Editing an antibody Fv against dihydroneopterin aldolase

The surface this antibody covers on dihydroneopterin aldolase, an enzyme from Actinomycetota, centres on a helix rich in glutamate and arginine. Nearby lie an alanine-rich helix, a strand bearing arginines, and a few loops. All structures and binding outcomes here are computational predictions, made in silico rather than measured.

Target sequence: MRAPRHRGRRPHRRHAGRGVPPLPPPRGASLARAGRTRHAFARATPAEGGTVSTSRLFLSGIRARGRHGVNPEEKEREQEFVVDLDVEVEVDGDDISSTVDYRTVAETARRAVAEGSYELLETLARAVADAVAALPRVARATAVVHKPRAAGSLGIEGVAAASSSGDDEGR

Starting design: VH: EVQLVESGGGLVQPGGSLRLSCAASGFTISSSYMHWVRQAPGKGLEWVASINVFQGNTYYADSVKGRFTISADTSKNTAYLQMNSLRAEDTAVYYCARLAGLGGHIKDSYWGQGTLVTVSS VL: DIQMTQSPSSLSASVGDRVTITCRASQSIGPYLAWYQQKPGKAPKLLIYSASNLQSGVPSRFSGSRSGTDFTLTISSLQPEDFATYYCQQVLIVDSYTFGQGTKVEIK

Computed backbone of the complex, before any changes:
Amino acid sequence: MRAPRHRGRRPHRRHAGRGVPPLPPPRGASLARAGRTRHAFARATPAEGGTVSTSRLFLSGIRARGRHGVNPEEKEREQEFVVDLDVEVEVDGDDISSTVDYRTVAETARRAVAEGSYELLETLARAVADAVAALPRVARATAVVHKPRAAGSLGIEGVAAASSSGDDEGR
Amino acid sequence: EVQLVESGGGLVQPGGSLRLSCAASGFTISSSYMHWVRQAPGKGLEWVASINVFQGNTYYADSVKGRFTISADTSKNTAYLQMNSLRAEDTAVYYCARLAGLGGHIKDSYWGQGTLVTVSS
Amino acid sequence: DIQMTQSPSSLSASVGDRVTITCRASQSIGPYLAWYQQKPGKAPKLLIYSASNLQSGVPSRFSGSRSGTDFTLTISSLQPEDFATYYCQQVLIVDSYTFGQGTKVEIK
Repeated sequence: MRAPRHRGRRPHRRHAGRGVPPLPPPRGASLARAGRTRHAFARATPAEGGTVSTSRLFLSGIRARGRHGVNPEEKEREQEFVVDLDVEVEVDGDDISSTVDYRTVAETARRAVAEGSYELLETLARAVADAVAALPRVARATAVVHKPRAAGSLGIEGVAAASSSGDDEGR
Repeated sequence: EVQLVESGGGLVQPGGSLRLSCAASGFTISSSYMHWVRQAPGKGLEWVASINVFQGNTYYADSVKGRFTISADTSKNTAYLQMNSLRAEDTAVYYCARLAGLGGHIKDSYWGQGTLVTVSS
Repeated sequence: DIQMTQSPSSLSASVGDRVTITCRASQSIGPYLAWYQQKPGKAPKLLIYSASNLQSGVPSRFSGSRSGTDFTLTISSLQPEDFATYYCQQVLIVDSYTFGQGTKVEIK
């Protein structure tokens, strides 16, 4: 089959489909247009983000080990989990100090997996989302937590749970 | 039963070096965060260093960056704190710990009994 | 770097008194704060994790609460064994596991 390669590469496969969006848009140089009248005065959380630009940050395939599950051996022996994150971050200027450090986000997700112990995968997903959403400059976080061992035991490709935390803008 | 046992403290001259060890039993450190916390005589607790043993990432208090190195050997189930260029203000009891974490149902915090490091001529 | 401002630095109280110790974080840390008790010559002992959850084996007279960046440890009826120094610690930000400076509780 000889489709011309005008695009030269394959986009994400459909089965990975909703998976990874493209890079977030360029950081809007916040423009200090902050003077644009705190439209958020009424309730925009002053300072937290209603008046600064926001972007989406995606991290995929964060590997972490933890003890989660209803079975006794799952509570005593670690197993691997994989975390994907979709994080809404506040960006104020074009400076590393004015945005969220990707390494801190990944480490926080790993800690939530390593340092907790939950029976339900959904509860673990919420714990991960809650911890990431508590980080400075994070407005909202969605975590998808995969449990490969359970998928293998069921003979299917994947088992995962998702949860969101942060501003309740109705996402 | 979980235990953390520190060793390696002692008297050392300023500018000297010392390596502390933290032997863990009752759990496997390979998926844990391990911490060192110190307490100077009559003073409060000061966090010193942490390691994510699984990933190898390390974190240090500003007061010790560049002088102290935290590490772990999973085959010995032991964490270490290498302390170089020691100063009088590093004199403290050094605790190895597994601290309260982010989880809602985390296991108990575990602390060793501490090992005294004295930096003095 | 996150600062944890703990108050008071010391207090004297009688057995049976209600004791309140506060800790303020210099920035938002969610509920990710722990309270410890330390007796002379001993390692610290975890009392409260995640701001308000009582650790296993800790008496129910201890409780914790949060309002924004302000955290409170309460002992509802002080007992003789509660004379100790109490510390808060933020546990959200990995490169700044900062403790408060401590509150010494002494018996009158």

Numbering runs sequentially along each chain, rather than following an antibody scheme. Binder residues are marked VH or VL, and unmarked residues belong to the target. At the start, VH Tyr33, Asn52 and Asn57 hydrogen-bond to Glu107 on the central helix, while the third VL loop gathers around Arg111. Each trial edits the best design so far and is compared with it.

Trial 1 combines VH I106L with VL G30Y. VH Ile106, in the third heavy-chain loop, rests against Glu115, and VL Gly30 grazes Ala134. The variant scores far below the starting design, and the model cannot place it reliably. A tyrosine may be too bulky where glycine sits so near the helix, but the two edits cannot be judged separately.

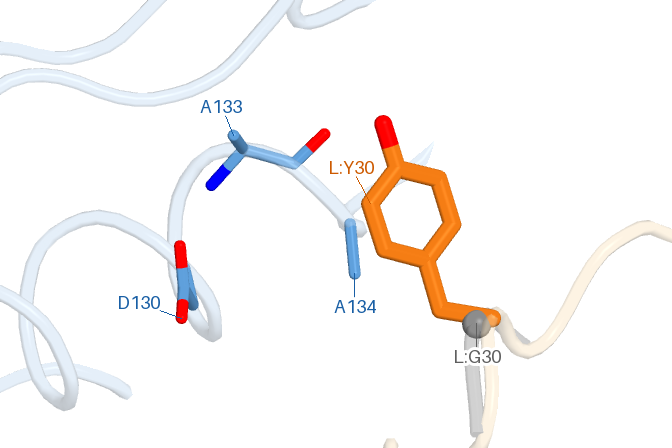
VL G30Y near Asp130, Ala133 and Ala134, with the old side chain gray, the new one orange and target residues blue. In every panel, a dashed line is a polar contact in that particular model; the description keeps to bonds found in a majority of the models.

Trial 2 makes VH G101Q, at a glycine in the third loop that brushes Glu115. This is predicted to weaken binding greatly, and no dependable complex emerges. Glycine takes little room and permits unusual backbone angles, and the loop may need either property here.

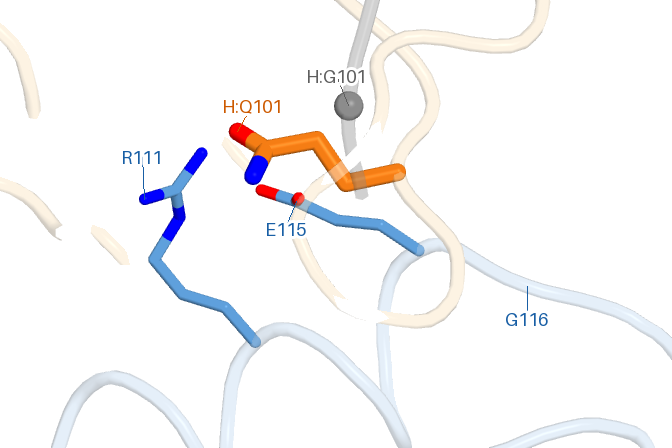
VH G101Q beside Arg111, Glu115 and Gly116.

Trial 3 pairs VH S31T with VL Y97F. VH Ser31 hydrogen-bonds to Glu78, while VL Tyr97 both hydrogen-bonds to Arg111 and lies against it. The pair scores far below the starting design, with no trustworthy pose. Phenylalanine lacks the hydroxyl that can bond to arginine, and threonine's extra methyl could disturb the bond to Glu78. Either might be responsible.

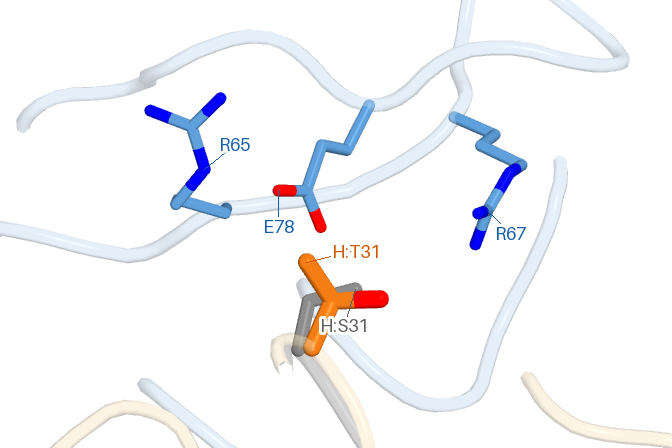
VH S31T with Arg65, Arg67 and Glu78.

Trial 4 tests VH Q55N in the second loop, where the glutamine lies along Arg110. Predicted binding weakens sharply, and the binder's position becomes uncertain. Asparagine keeps the amide but is one methylene shorter, so reach probably matters.

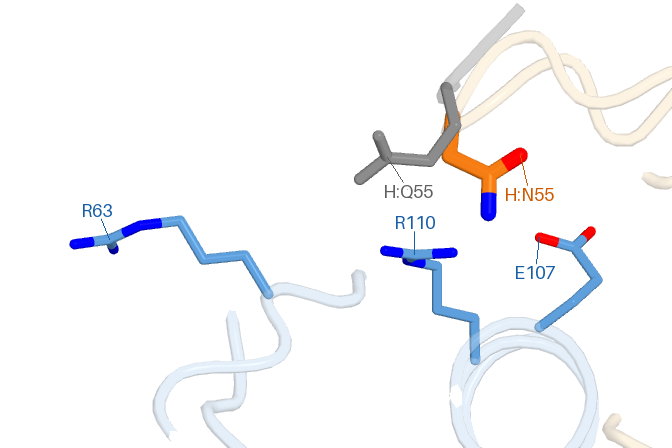
VH Q55N among Arg63, Glu107 and Arg110.

Trial 5 makes VL I93L, at a third-loop isoleucine that touches Pro136. The variant scores above the starting design and becomes the best design so far. Leucine still meets Pro136, and the binder shifts on the target. Moving the branch point away from the backbone may let this hydrophobic contact settle more comfortably, though the contact alone does not explain the gain.

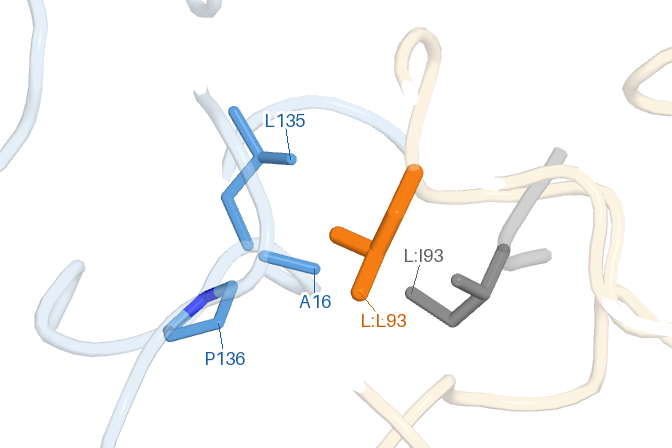
VL I93L with Ala16, Leu135 and Pro136.

Trial 6 tries VH I106D. In the shifted pose, VH Ile106 no longer has a consistent partner on the target. The variant scores about level with the best design so far and is set aside. The aspartate finds no partner either. The binder moves, and VH His105 gains contact with Gly116 and a hydrogen bond to the Ser117 backbone, without any net predicted benefit.

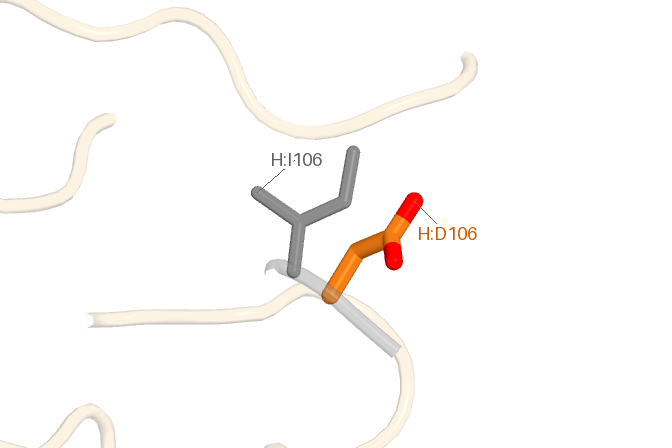
Close-up of VH I106D, with no target residue near enough to be drawn.

Trial 7 joins VH S32L to VL V94I. VH Ser32 makes no lasting target contact, and VL Val94 sits against Glu107 and Arg111. Together the edits are predicted to strengthen binding, and both are carried forward alongside VL I93L. VH Leu32 stays off the target, while VL Ile94 keeps only the Arg111 contact. The pose adjusts, and VH Gly103 gains a backbone-to-backbone hydrogen bond with Glu115. The larger side chains may seat the loops better, but neither edit can be credited alone.

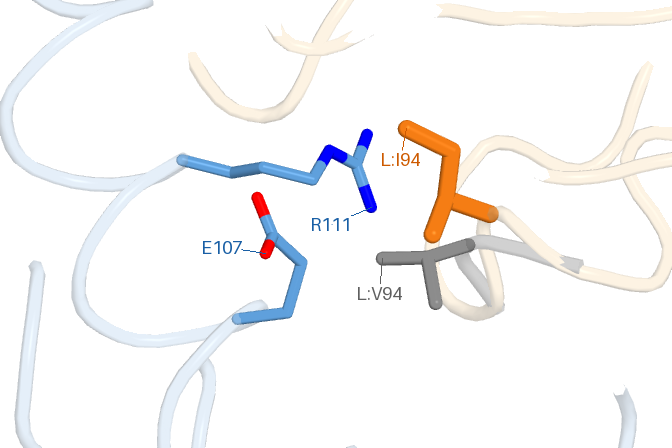
VL V94I next to Glu107 and Arg111.

Trial 8 combines VH H105G and VH K107A. VH His105 lies against Glu115 and Gly116 and hydrogen-bonds to the backbone from Ala114 to Gly116. VH Lys107 forms a salt bridge with Glu76. Predicted binding is essentially unchanged, so the edits are not kept. The salt bridge and histidine contacts disappear, and the new glycine only skims Ser117. However, VH Gly104 now makes a backbone hydrogen bond with Ser117, and VH Ile106 settles against the same residue. This alternative grip may offset the losses.

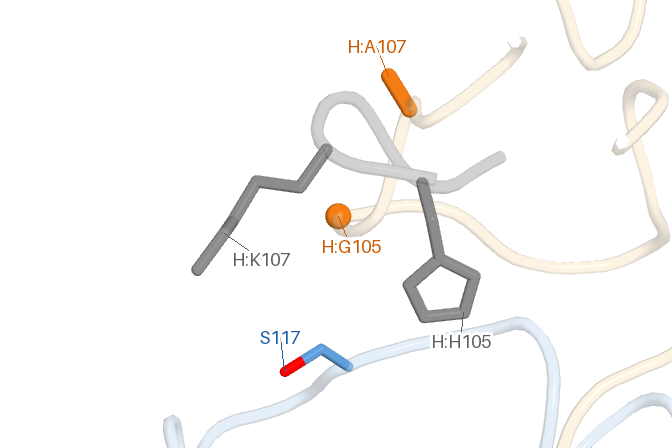
VH H105G and VH K107A, shown with Ser117.

Trial 9 returns to VH I106D, now in the design from trial 7, where the isoleucine still lacks a regular target contact. The variant scores about the same and is not adopted. Aspartate again stays clear of the target, which probably explains why exchanging a hydrophobic side chain for a charged one matters so little.

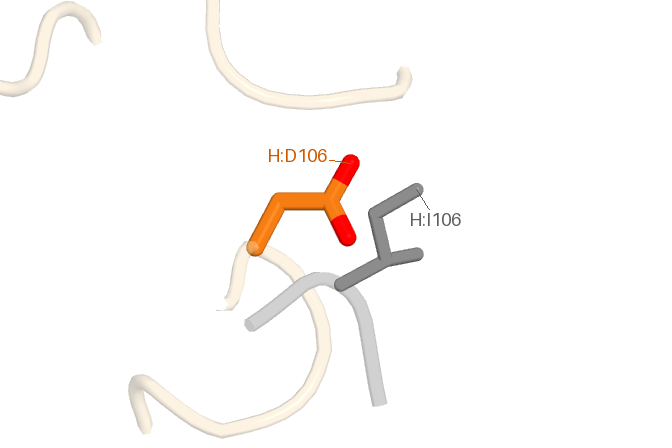
The site of VH I106D, with no target residue within drawing range.

Trial 10 makes VL Y32V and VL D95S. VL Tyr32 covers Ala131 and Ala134 and hydrogen-bonds to the Ala131 backbone, whereas VL Asp95 has no stable target contact. The result scores far below the best design so far and yields no reliable pose. Valine can supply neither the broad ring nor the hydroxyl, making it the likelier cause, although the aspartate could matter indirectly.

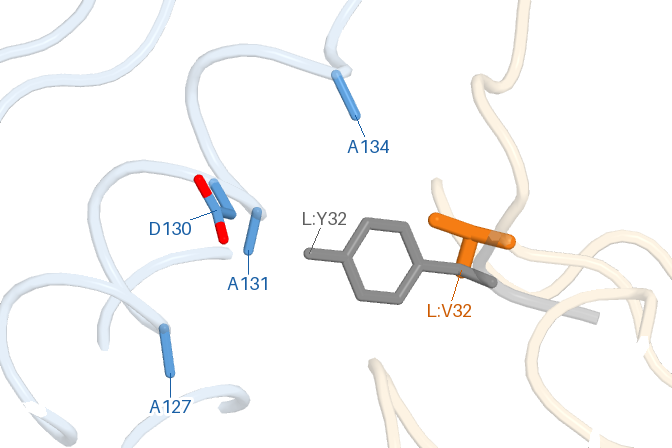
VL Y32V facing Ala127, Asp130, Ala131 and Ala134.

Trial 11 couples VH F54A with VL D95R. The ring of VH Phe54 rests on Arg65, and VL Asp95 is, as before, without a partner. A large weakening of binding is predicted. VL Arg95 forms a salt bridge with Glu107, but VH Ala54 loses touch with the target, the binder shifts, and the bond between VH Gly103 and Glu115 goes. Aromatic rings stack well on arginine, so losing this one may be costly. Yet both variants that replace VL Asp95 fare poorly, and that edit may contribute despite its new salt bridge.

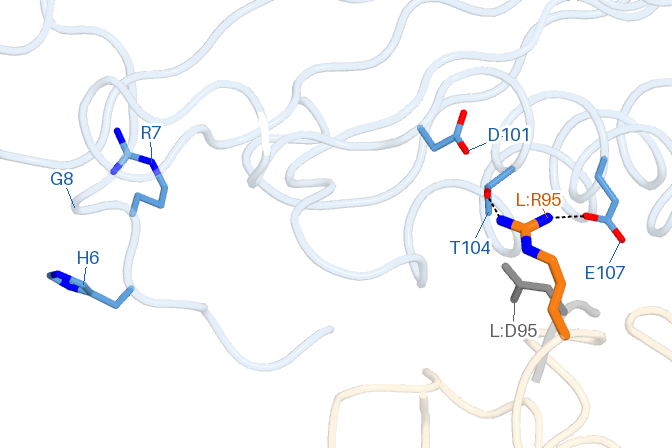
VL D95R with Asp101, Thr104 and Glu107, as well as His6, Arg7 and Gly8.

Trial 12 takes VH K107A by itself, at the lysine that pairs with Glu76. It scores far below the best design so far. Alanine makes no steady contact, the pose moves, and both the VH Gly103 bond to Glu115 and the packing of VL Tyr97 on Arg111 are lost. Trial 8 tolerated this same edit alongside VH H105G. The salt bridge therefore seems important while VH His105 is present, whereas a glycine there may free the loop to find another grip.

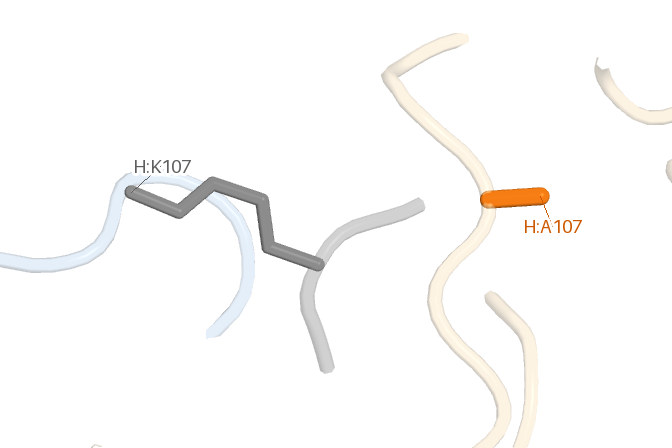
Close-up of VH K107A, with no target residue close enough to appear.

Trial 13 makes VH G101H, where the glycine now lightly touches Arg111 and Glu115. Binding is predicted to be much weaker, and the model settles on no convincing complex. Glutamine and histidine have both fared badly here, which suggests a need for glycine's small size or flexibility.

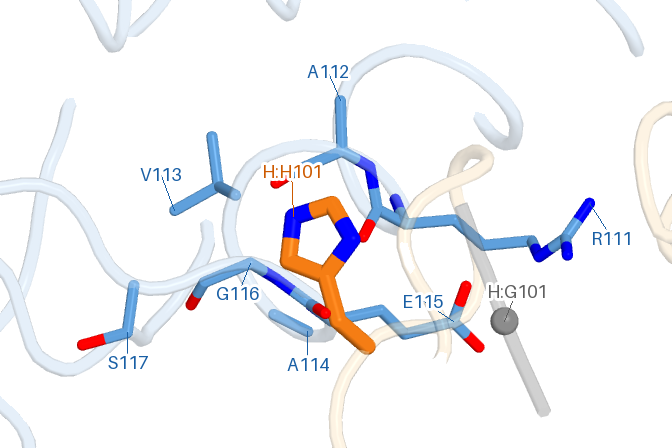
VH G101H beside the stretch from Arg111 to Ser117.

Trial 14 tests VH F54W, at the ring lying on Arg65. The variant scores on a par with the best design so far, which stays in place. Tryptophan keeps Arg65 and spreads onto Arg63 and Ala64. Either aromatic ring appears adequate, and covering more of the strand brings no predicted gain.

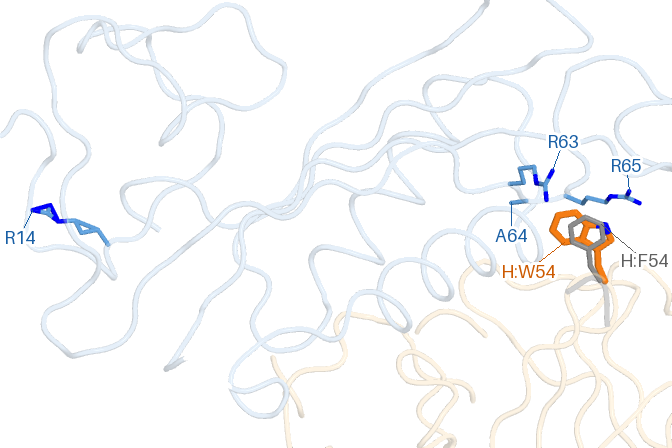
VH F54W with Arg14, Arg63, Ala64 and Arg65.

Trial 15 makes VL L92V. The leucine's side chain meets Ala134 and Leu135, and its backbone hydrogen-bonds to Arg111. This edit scores below the best design so far. Valine retains the backbone bond and the Ala134 contact but no longer reaches Leu135, and the VH Gly103 bond to Glu115 also disappears. The shorter side chain probably leaves this hydrophobic patch underfilled.

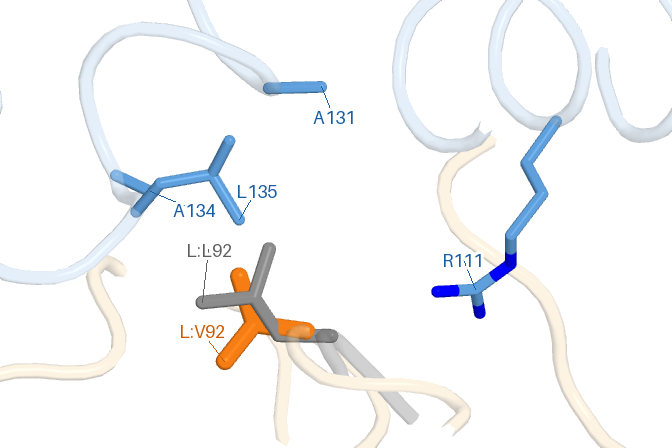
VL L92V with Arg111, Ala131, Ala134 and Leu135.

Trial 16 combines VH Y59E with VH L102Q. VH Tyr59 lies against Glu107 and hydrogen-bonds to it. VH Leu102 nestles against Arg111 and Ala112, with its backbone bonded to Glu115. The pair is predicted to weaken binding greatly, and no credible pose results. Glutamate would bring a negative charge toward Glu107, and glutamine would put a polar group into a hydrophobic contact. Their separate effects are unknown.

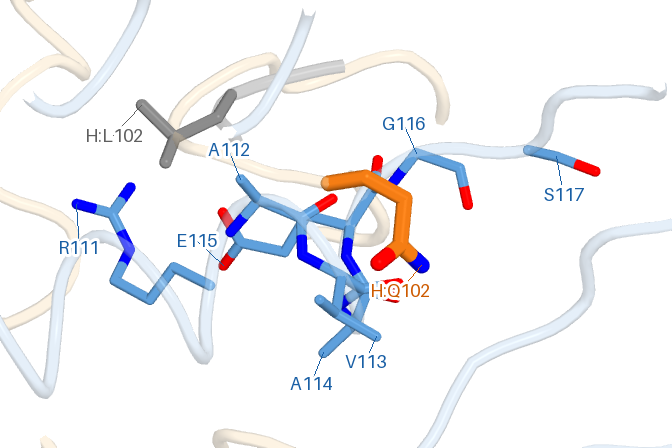
VH L102Q along the segment from Arg111 to Ser117.

The best design overall is the one from trial 7, carrying VH S32L, VL I93L and VL V94I. It scores far above the starting design, and its interface is modelled with confidence.

Final design: VH: EVQLVESGGGLVQPGGSLRLSCAASGFTISSLYMHWVRQAPGKGLEWVASINVFQGNTYYADSVKGRFTISADTSKNTAYLQMNSLRAEDTAVYYCARLAGLGGHIKDSYWGQGTLVTVSS VL: DIQMTQSPSSLSASVGDRVTITCRASQSIGPYLAWYQQKPGKAPKLLIYSASNLQSGVPSRFSGSRSGTDFTLTISSLQPEDFATYYCQQVLLIDSYTFGQGTKVEIK

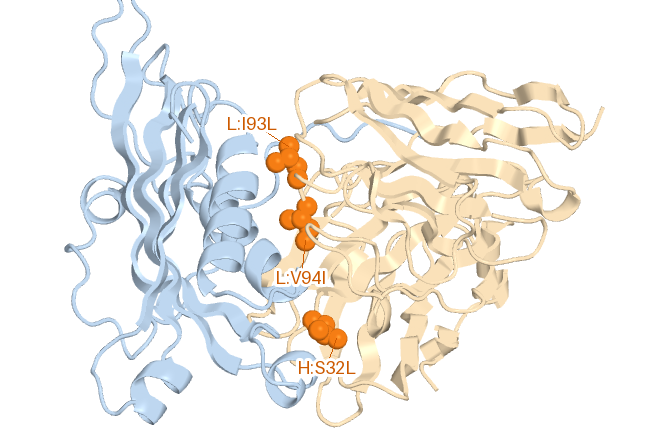
The whole final complex, with the target pale blue, the binder pale orange and the side chains that differ from the start as orange spheres.

The predictions favor a binder that surrounds the central helix with complementary groups. Glu107 takes hydrogen bonds from VH Tyr33, Asn52, Asn57 and Tyr59. Arg111 is held by VL Tyr97 and the backbones of VL Val91 and Leu92, with VL Ile94 and VH Leu102 alongside. Glu115 bonds to the third VH loop, where glycine is preferred at VH 101.

Around this core, the predictions favor an aromatic ring at VH 54 on Arg65, the reach of glutamine at VH 55, and lysine at VH 107 for Glu76, at least while VH His105 remains. On the hydrophobic side, they favor leucines at VL 92 and 93 for Ala134, Leu135 and Pro136, and probably tyrosine at VL 32. VH 106 tolerates aspartate once it is off the target. The changes to avoid are bulky replacements for closely placed glycines and shortened side chains at established contacts. A new salt bridge or a wider footprint does not by itself mean stronger predicted binding.